# Designing a minibinder for a bacterial TIGR00725 family protein

The target is a bacterial TIGR00725 family protein.

Target sequence: MAAHEHRSDGPWQIAVIGAGTSEAGLDPHAVDIGRLVAESGNILLCGGLGGIMEAAARGAKEAGGTTIGIVPGAERFQANSYIDYEIVTNLGHLRNFLIIHSADGVVALPGSYGTQTEISIAMKLGKPLVAISRHWHFIPEVHCYVNPDEAFSALLKQLGKRPGTDEK

Starting binder sequence: MSLEEFAQKFFRKFYKILLGLSDEGFIEFLQLMHEFLELADRIDKSGAEPSSDEDEELEAKWREIVEFLNEIYEEEKKRREREEERR

Modelled complex:
Amino acid sequence: MAAHEHRSDGPWQIAVIGAGTSEAGLDPHAVDIGRLVAESGNILLCGGLGGIMEAAARGAKEAGGTTIGIVPGAERFQANSYIDYEIVTNLGHLRNFLIIHSADGVVALPGSYGTQTEISIAMKLGKPLVAISRHWHFIPEVHCYVNPDEAFSALLKQLGKRPGTDEK
Amino acid sequence: MSLEEFAQKFFRKFYKILLGLSDEGFIEFLQLMHEFLELADRIDKSGAEPSSDEDEELEAKWREIVEFLNEIYEEEKKRREREEERR
């Protein structure tokens, strides 16, 4: 019996990253991605705060999914109300390293320097990553999509390639 | 230059250097970015337009990151030149 045999069919931890501003929290694409993660039986992972993180967590919860927030401060109860499991780090922006390391795949929505750092970590680690909108198209090897369903399907295809037989 | 334009220029120019960093170098890059982000958050939290002193401080922190990456780039360039001379 292979005690360490890898599970390649999920459930996967899918990180959703993007801007933390309250305006970004109105983005329906974030809610749609959260819903898609939950509907596929996978786990939403994020930084636990506002903006894109909160919108994605809400979408996941509304679809009955599980959400994990890795938060930057020193104490509990920093996370938005849609986070099921809060992990306290006291690492500030350095907690982004934990978010991306813990992810099987990453969905990037528009953001600023914090999101760029997370993308850099994902690229360094070779993590599958898709982006919503053309905001990130200037980064080589980041595949950009306008449609959340198309983006998420592409991400799952990357994650599922290890079986190799599911299509034909 | 807006922060968005600056970010695009940064990734376009330096992303190969970032990917080639040792684990130690990448952690140092992340710590520099952390300091920059903390400063940016403090300035943004005030809710006012940044003062000229705050802009200068933010630019100085960014310059520190750029200098770090440039040093790595120059070390790589020198290493390749030495290898070519030994042929």

All structures and effects on binding described here are computed estimates, and none has been checked by experiment.

## Step 1: Leucine in place of Gln8

The starting binder is the template, the best design so far, to which each change is made. It has no reliably modeled position on the target, so its Gln8, in helix 1, has no assignable contacts. With leucine there, predicted binding is about the same. Trading a polar amide for a hydrophobic side chain leaves the placement uncertain, and the template stays.

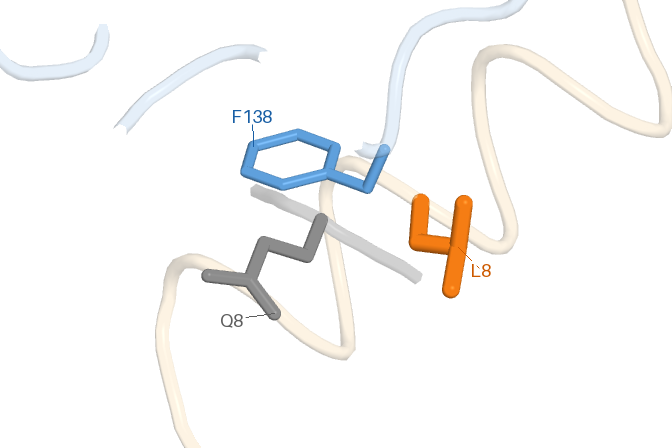
Leucine in place of Gln8 near the target's Phe138, with the old side chain gray, the new one orange and target residues blue. The close-ups each come from a single predicted structure, whose polar contacts are dashed; a bond that most other predictions lack is treated as absent in the text.

## Step 2: Phenylalanine in place of Leu37

The binder's Leu37, in helix 2, has no established partner and becomes aromatic. This variant is predicted to bind worse and is dropped. A rigid ring may be harder to accommodate than leucine, though no dependable model shows this.

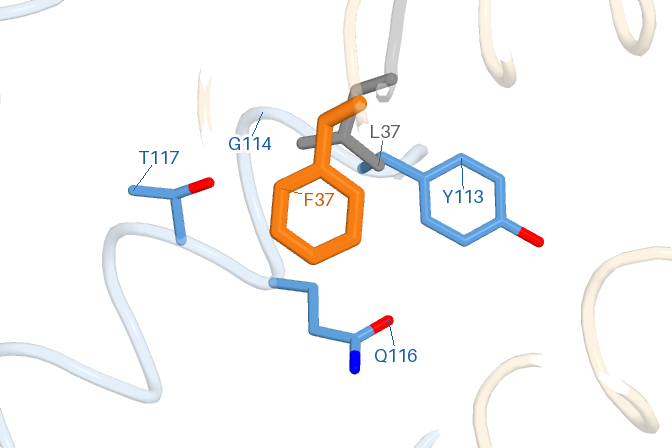
Phenylalanine in place of Leu37 with target Tyr113, Gly114, Gln116 and Thr117, the old binder overlaid on the new pose.

## Step 3: Alanine in place of Ser22

Ser22, also without known contacts, lies in the loop between the binder's first two helices. Alanine comes out behind in the prediction and is not kept. Serine's hydroxyl can stabilize the start of a helix, so the cost might arise within the binder.

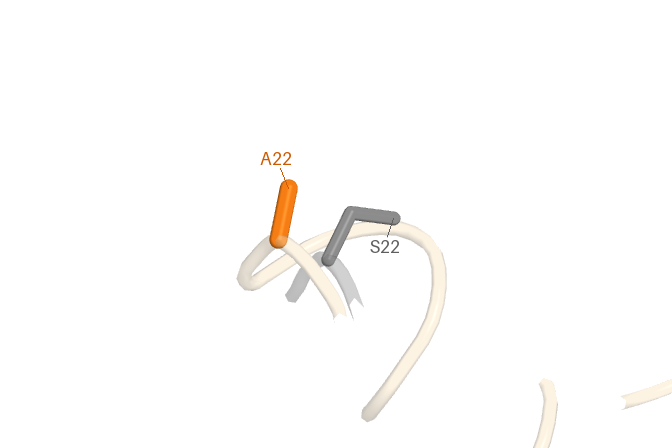
Alanine in place of Ser22, with no target residue near enough to draw.

## Step 4: Glutamine in place of Leu21

In the same loop, Leu21 gives way to a polar residue. Its target contacts are unknown. The design is predicted to bind worse, so leucine stays. The binder's placement remains unsettled, and contacts offer no explanation.

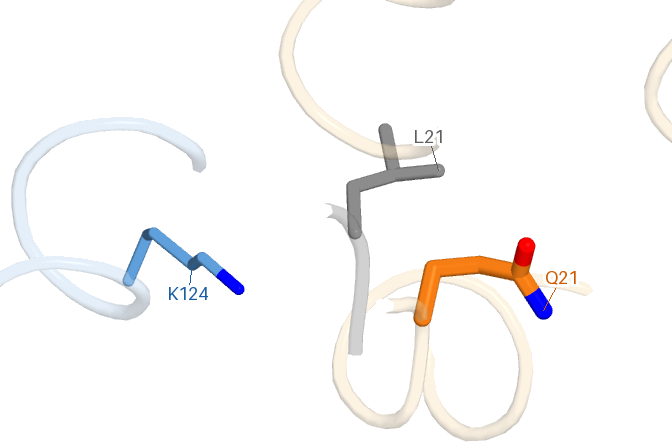
Glutamine in place of Leu21, beside the target's Lys124.

## Step 5: Asparagine in place of Leu21

The same leucine now becomes a shorter amide. Asparagine also comes out behind in the prediction and is discarded. Neither variant docks reliably, but together they suggest that this position prefers a hydrophobic side chain, perhaps to anchor the loop.

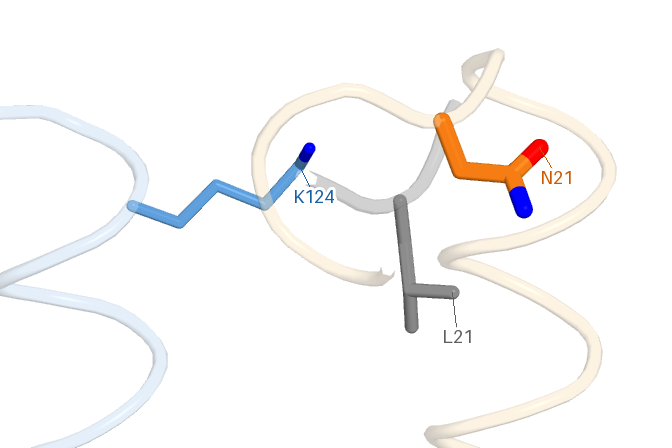
Asparagine in place of Leu21, beside the target's Lys124.

## Step 6: Leucine in place of Asp23

This change removes a negative charge from the start of the binder's helix 2, where no contacts are established. The variant is predicted to bind worse and is set aside. Acidic residues often suit a helix's first turn, a possible reason that the uncertain model cannot confirm.

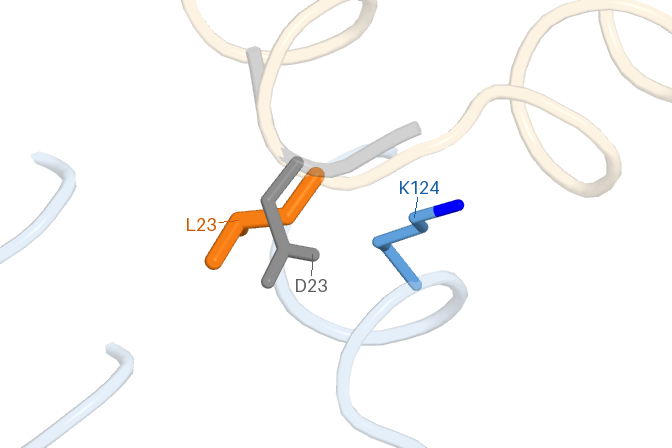
Leucine in place of Asp23, with the target's Lys124.

## Step 7: Methionine in place of Phe11

The binder's Phe11, in helix 1 and without a defined partner, becomes flexible while staying hydrophobic. The prediction comes out roughly level, and the template is retained. Since neither version docks convincingly, this says little about the ring's value in a formed interface.

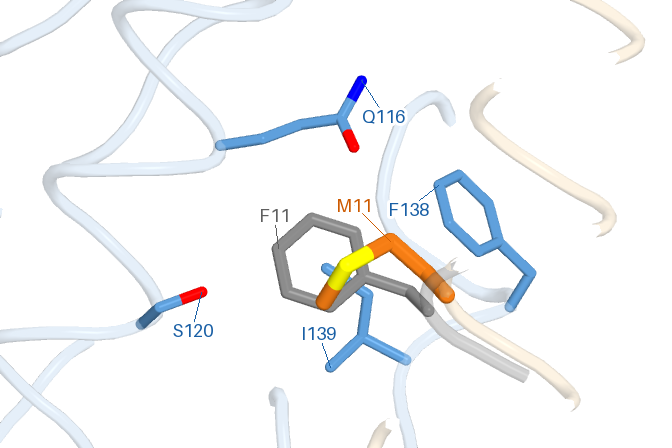
Methionine in place of Phe11, with target Gln116, Ser120, Phe138 and Ile139.

## Step 8: Methionine in place of Ala7 and alanine in place of Tyr15

One side chain in the binder's helix 1 grows while another shrinks, and neither has known contacts. Together the changes come out behind in the prediction and are dropped. Added bulk or the lost ring could be responsible, and the still uncertain placement favors neither explanation.

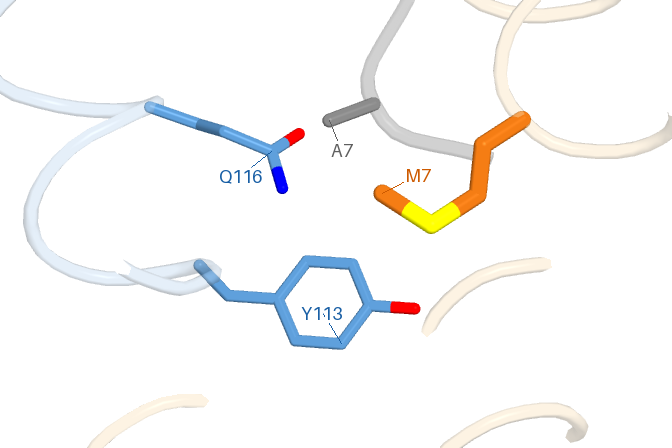
Methionine in place of Ala7 with target Tyr113 and Gln116, the old binder overlaid on the new pose.

## Step 9: Arginine in place of both Gln8 and Leu37

The binder's helices 1 and 2 each gain a positive charge at a position with no assigned partner. The pair is predicted to bind worse and is not adopted. No dependable arrangement emerges, and the two effects cannot be separated.

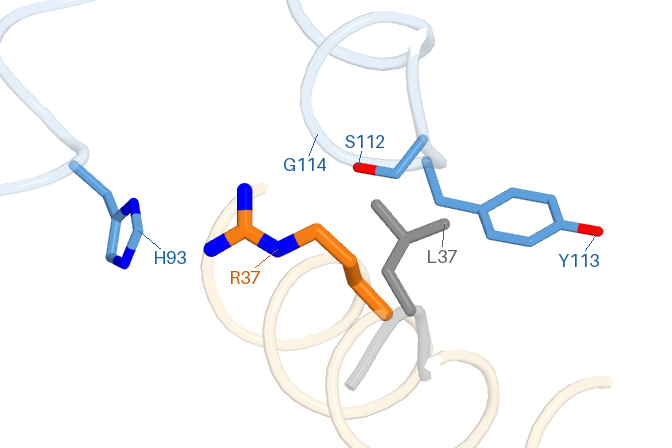
Arginine in place of Leu37 with target His93, Ser112, Tyr113 and Gly114, the old binder overlaid on the new pose.

## Step 10: Histidine in place of Leu18

Late in the binder's helix 1, a polar ring replaces Leu18, whose contacts are undefined. Histidine comes out behind in the prediction, so the template stands. It might disturb hydrophobic packing, but there is no trustworthy interface to inspect.

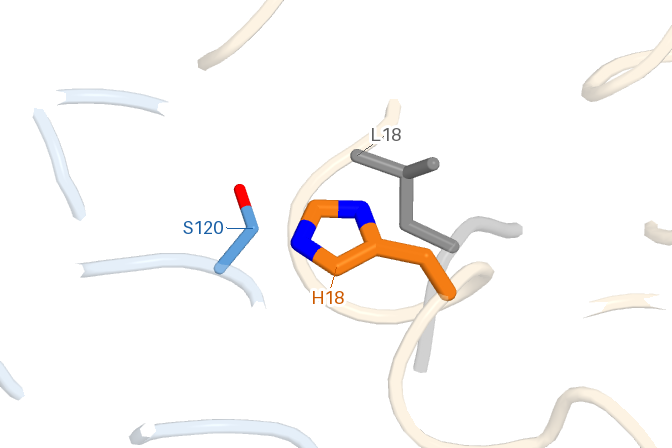
Histidine in place of Leu18, near the target's Ser120.

## Step 11: Histidine in place of Leu3

The same exchange is made near the beginning of helix 1, again with no known contacts. This design is predicted to bind better and becomes the template. The binder now has a credible position on the target, with His3 grazing the target's Tyr113. So light a contact does not readily explain the gain.

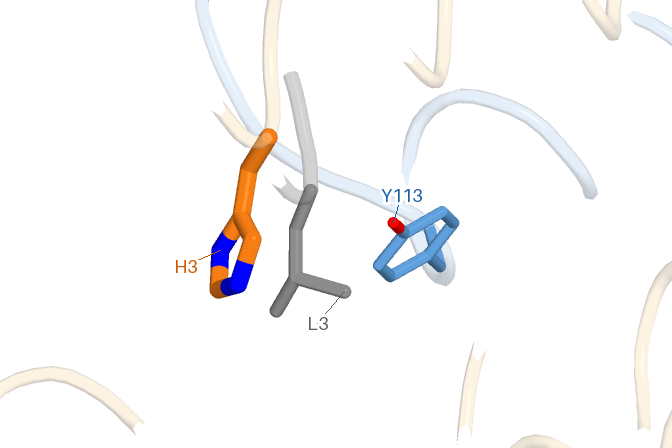
Histidine in place of Leu3, next to the target's Tyr113.

## Step 12: Phenylalanine in place of Leu19 and leucine in place of Phe26

The binder's Leu19, at the end of helix 1, brushes the target's Met123 and Lys124. Its Phe26, in helix 2, rests against target Phe97, Ile121 and Lys124. Swapping the two residue types is predicted to bind far worse, and both changes are discarded.

The binder loses its defined placement. Leucine may underfill the surface that Phe26 covers, or a ring may crowd position 19.

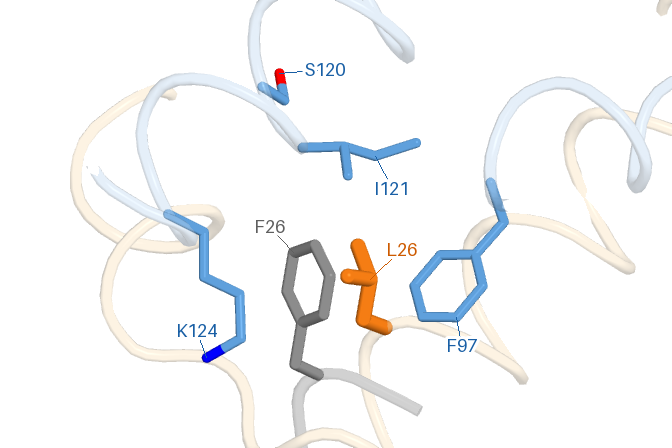
Leucine in place of Phe26, with target Phe97, Ser120, Ile121 and Lys124.

## Step 13: Tyrosine in place of Phe29

Phe29, in the binder's helix 2, makes no consistent contact with the target. Tyrosine comes out ahead in the prediction and joins His3 in the template. It lightly touches the target's Ser120. The added hydroxyl plausibly extends the ring toward a polar neighbor, although no hydrogen bond is evident.

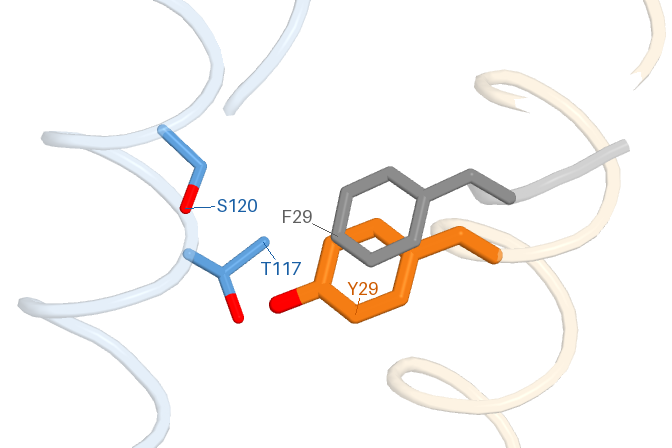
Tyrosine in place of Phe29, with target Thr117 and Ser120.

## Step 14: Serine in place of His34 and aspartate in place of Glu38

These binder residues lie a turn apart in helix 2. His34 leans on the target's Leu94, and Glu38 only skims target Gly92 and His93. With both shortened, the design is predicted to bind far better and becomes the template.

Ser34 sits against target His93 and Leu94 and hydrogen-bonds to the Leu94 backbone. Asp38 meets target Gly92 and hydrogen-bonds to the His93 backbone. Short polar side chains probably let the helix approach this stretch of main chain, though neither change can be credited alone.

Contacts shift elsewhere too. The binder's Ala7 backbone gains a hydrogen bond to target Gln116, Phe10 reaches target Tyr113, and Phe11 reaches target Ile119. Binder His3 and Phe36 leave Tyr113, and binder Tyr15 leaves target Pro140.

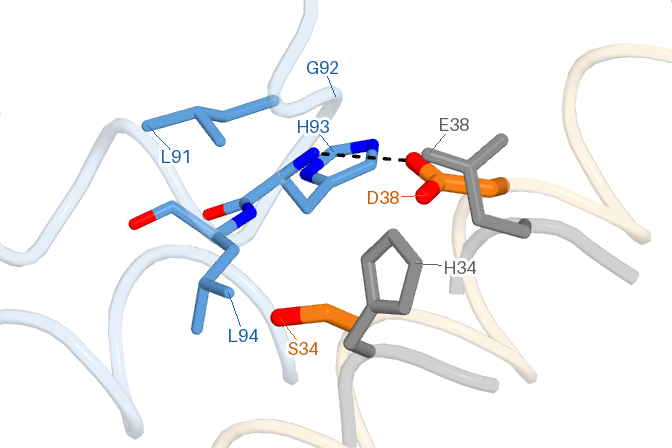
Serine in place of His34 and aspartate in place of Glu38, with target Leu91, Gly92, His93 and Leu94.

## Step 15: Alanine in place of Tyr15 and methionine in place of Leu37

The binder's Tyr15 lies against target Ile139 and Glu141 and hydrogen-bonds to the glutamate. Its Leu37 contacts target His93 and Tyr113. The double change comes out far behind in the prediction and is not carried forward.

Ala15 touches only target Pro140, while Met37 keeps leucine's partners and adds target Gly114. Binder His3 reaches target Ser112 and Tyr113, and Tyr29 hydrogen-bonds to target Ser120, but Ala7 and Phe10 lose their hold around Tyr113 and Gln116. Removing the tyrosine's ring and hydroxyl is a plausible cause, although methionine may contribute.

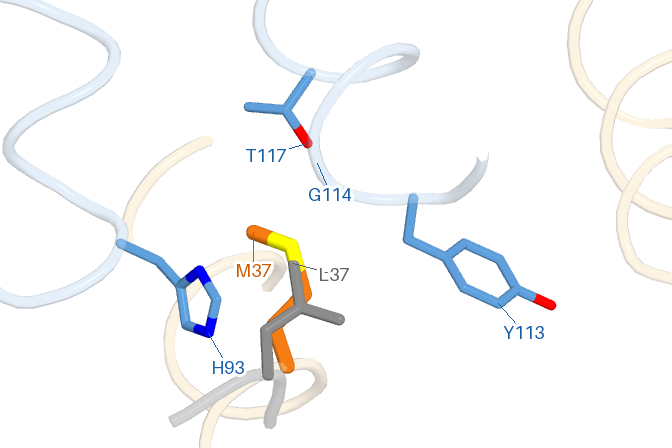
Methionine in place of Leu37, with target His93, Tyr113, Gly114 and Thr117.

## Step 16: Alanine in place of Leu19 and proline in place of Ser22

The binder's Leu19 now presses on target Met123 and Lys124, and its backbone hydrogen-bonds to that lysine, which binder Ser22 just brushes. The pair leaves predicted binding essentially unchanged, so the template remains.

Ala19 and Pro22 only graze Lys124. Binder Asp23 gains a salt bridge to it, while Asp38 slips off target Gly92. Losses and gains may roughly cancel.

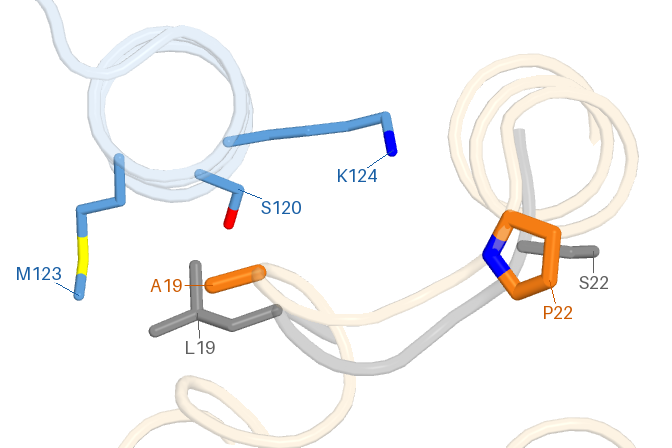
Alanine in place of Leu19 and proline in place of Ser22, with target Ser120, Met123 and Lys124.

## Step 17: Tryptophan in place of Phe11 and tyrosine in place of Trp62

The binder's Phe11 nestles among target Gln116, Ile119, Trp136, Phe138 and Ile139. Its Trp62, in helix 3, meets target Tyr113. This variant is predicted to bind far worse and is dropped.

Trp11 trades Ile119 and Trp136 for target Ser120 and Met123, and Tyr62 has no lasting target contact. Binder Ala7 and Phe10 again lose their contacts, while His3, Phe6 and Phe36 move onto Tyr113. The larger ring may fit the pocket poorly, the smaller one may fall short of Tyr113, or both.

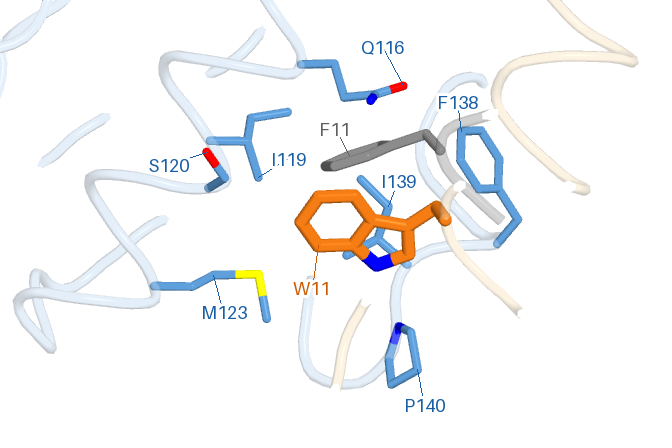
Tryptophan in place of Phe11, with target Gln116, Ile119, Ser120, Met123, Phe138, Ile139 and Pro140.

## Step 18: Alanine in place of Leu19

The binder's Leu19, which contacts target Met123 and Lys124, is now shortened with Ser22 left intact. Alone, alanine comes out behind in the prediction and is not kept.

Ala19 again only grazes Lys124, and the backbone hydrogen bond disappears. Binder Asp23 forms its salt bridge and Phe36 reaches target Tyr113, but Asp38 loses both its Gly92 contact and its His93 hydrogen bond. The salt bridge thus seems insufficient compensation. Pro22 apparently offsets the loss in step 16, perhaps by stiffening the loop.

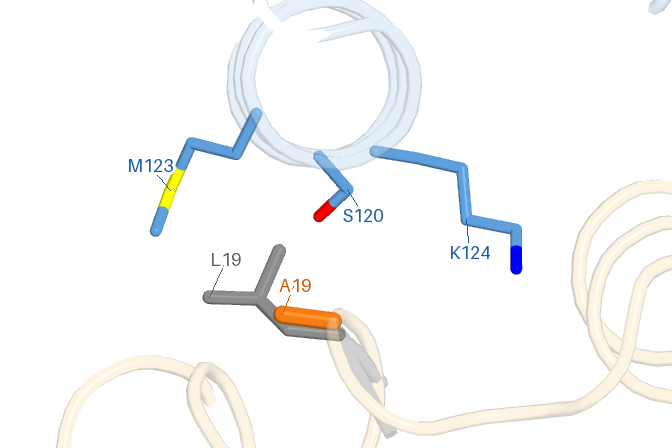
Alanine in place of Leu19, with target Ser120, Met123 and Lys124.

## The resulting design

The best design is the template from step 14, carrying His3, Tyr29, Ser34 and Asp38. It is predicted to bind far better than the starting binder, with a confidently modeled interface.

Final binder sequence: MSHEEFAQKFFRKFYKILLGLSDEGFIEYLQLMSEFLDLADRIDKSGAEPSSDEDEELEAKWREIVEFLNEIYEEEKKRREREEERR

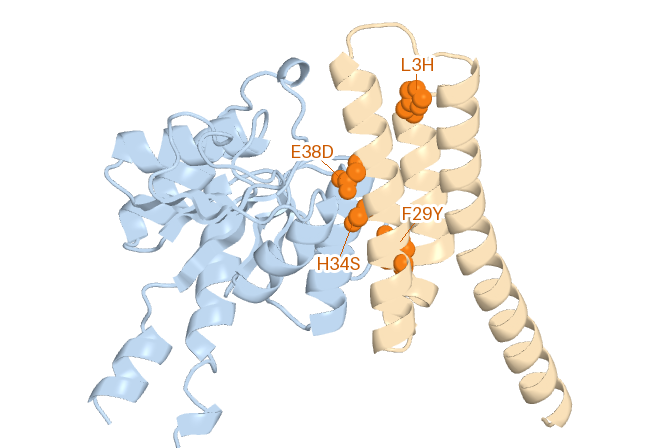
The whole final complex, with the target pale blue, the binder pale orange and side chains that differ from the start as orange spheres.

## What this target wants from a binder

The predictions favor short polar side chains at binder positions 34 and 38, hydrogen-bonded to the target backbone at Leu94 and His93. Beside them, hydrophobic residues cover the target's helices: Phe26, Ile27 and Leu30 over its Phe97 and Ile121 patch, and Ala7, Phe10, Met33, Leu37 and Trp62 around its Tyr113. Tyrosine is preferred to phenylalanine at binder position 29, which ends up against target Thr117.

Along binder helix 1, the models favor Phe11 in the pocket by target Ile119 and Phe138, Tyr15 paired with target Glu141, and Leu19 against target Met123 and Lys124. Histidine is preferred to leucine at binder position 3, although it makes no firm final contact.

The predictions discourage alanine alone at position 19 and, on weaker evidence from uncertain placements, polar residues at 18 and 21, alanine at 22, leucine at 23 and phenylalanine at 37. The largest predicted losses all involve shrinking an aromatic interface residue, Tyr15, Phe26 or Trp62. Each comes with a second change, so keeping those rings is a sensible inference, with their individual contributions still untested.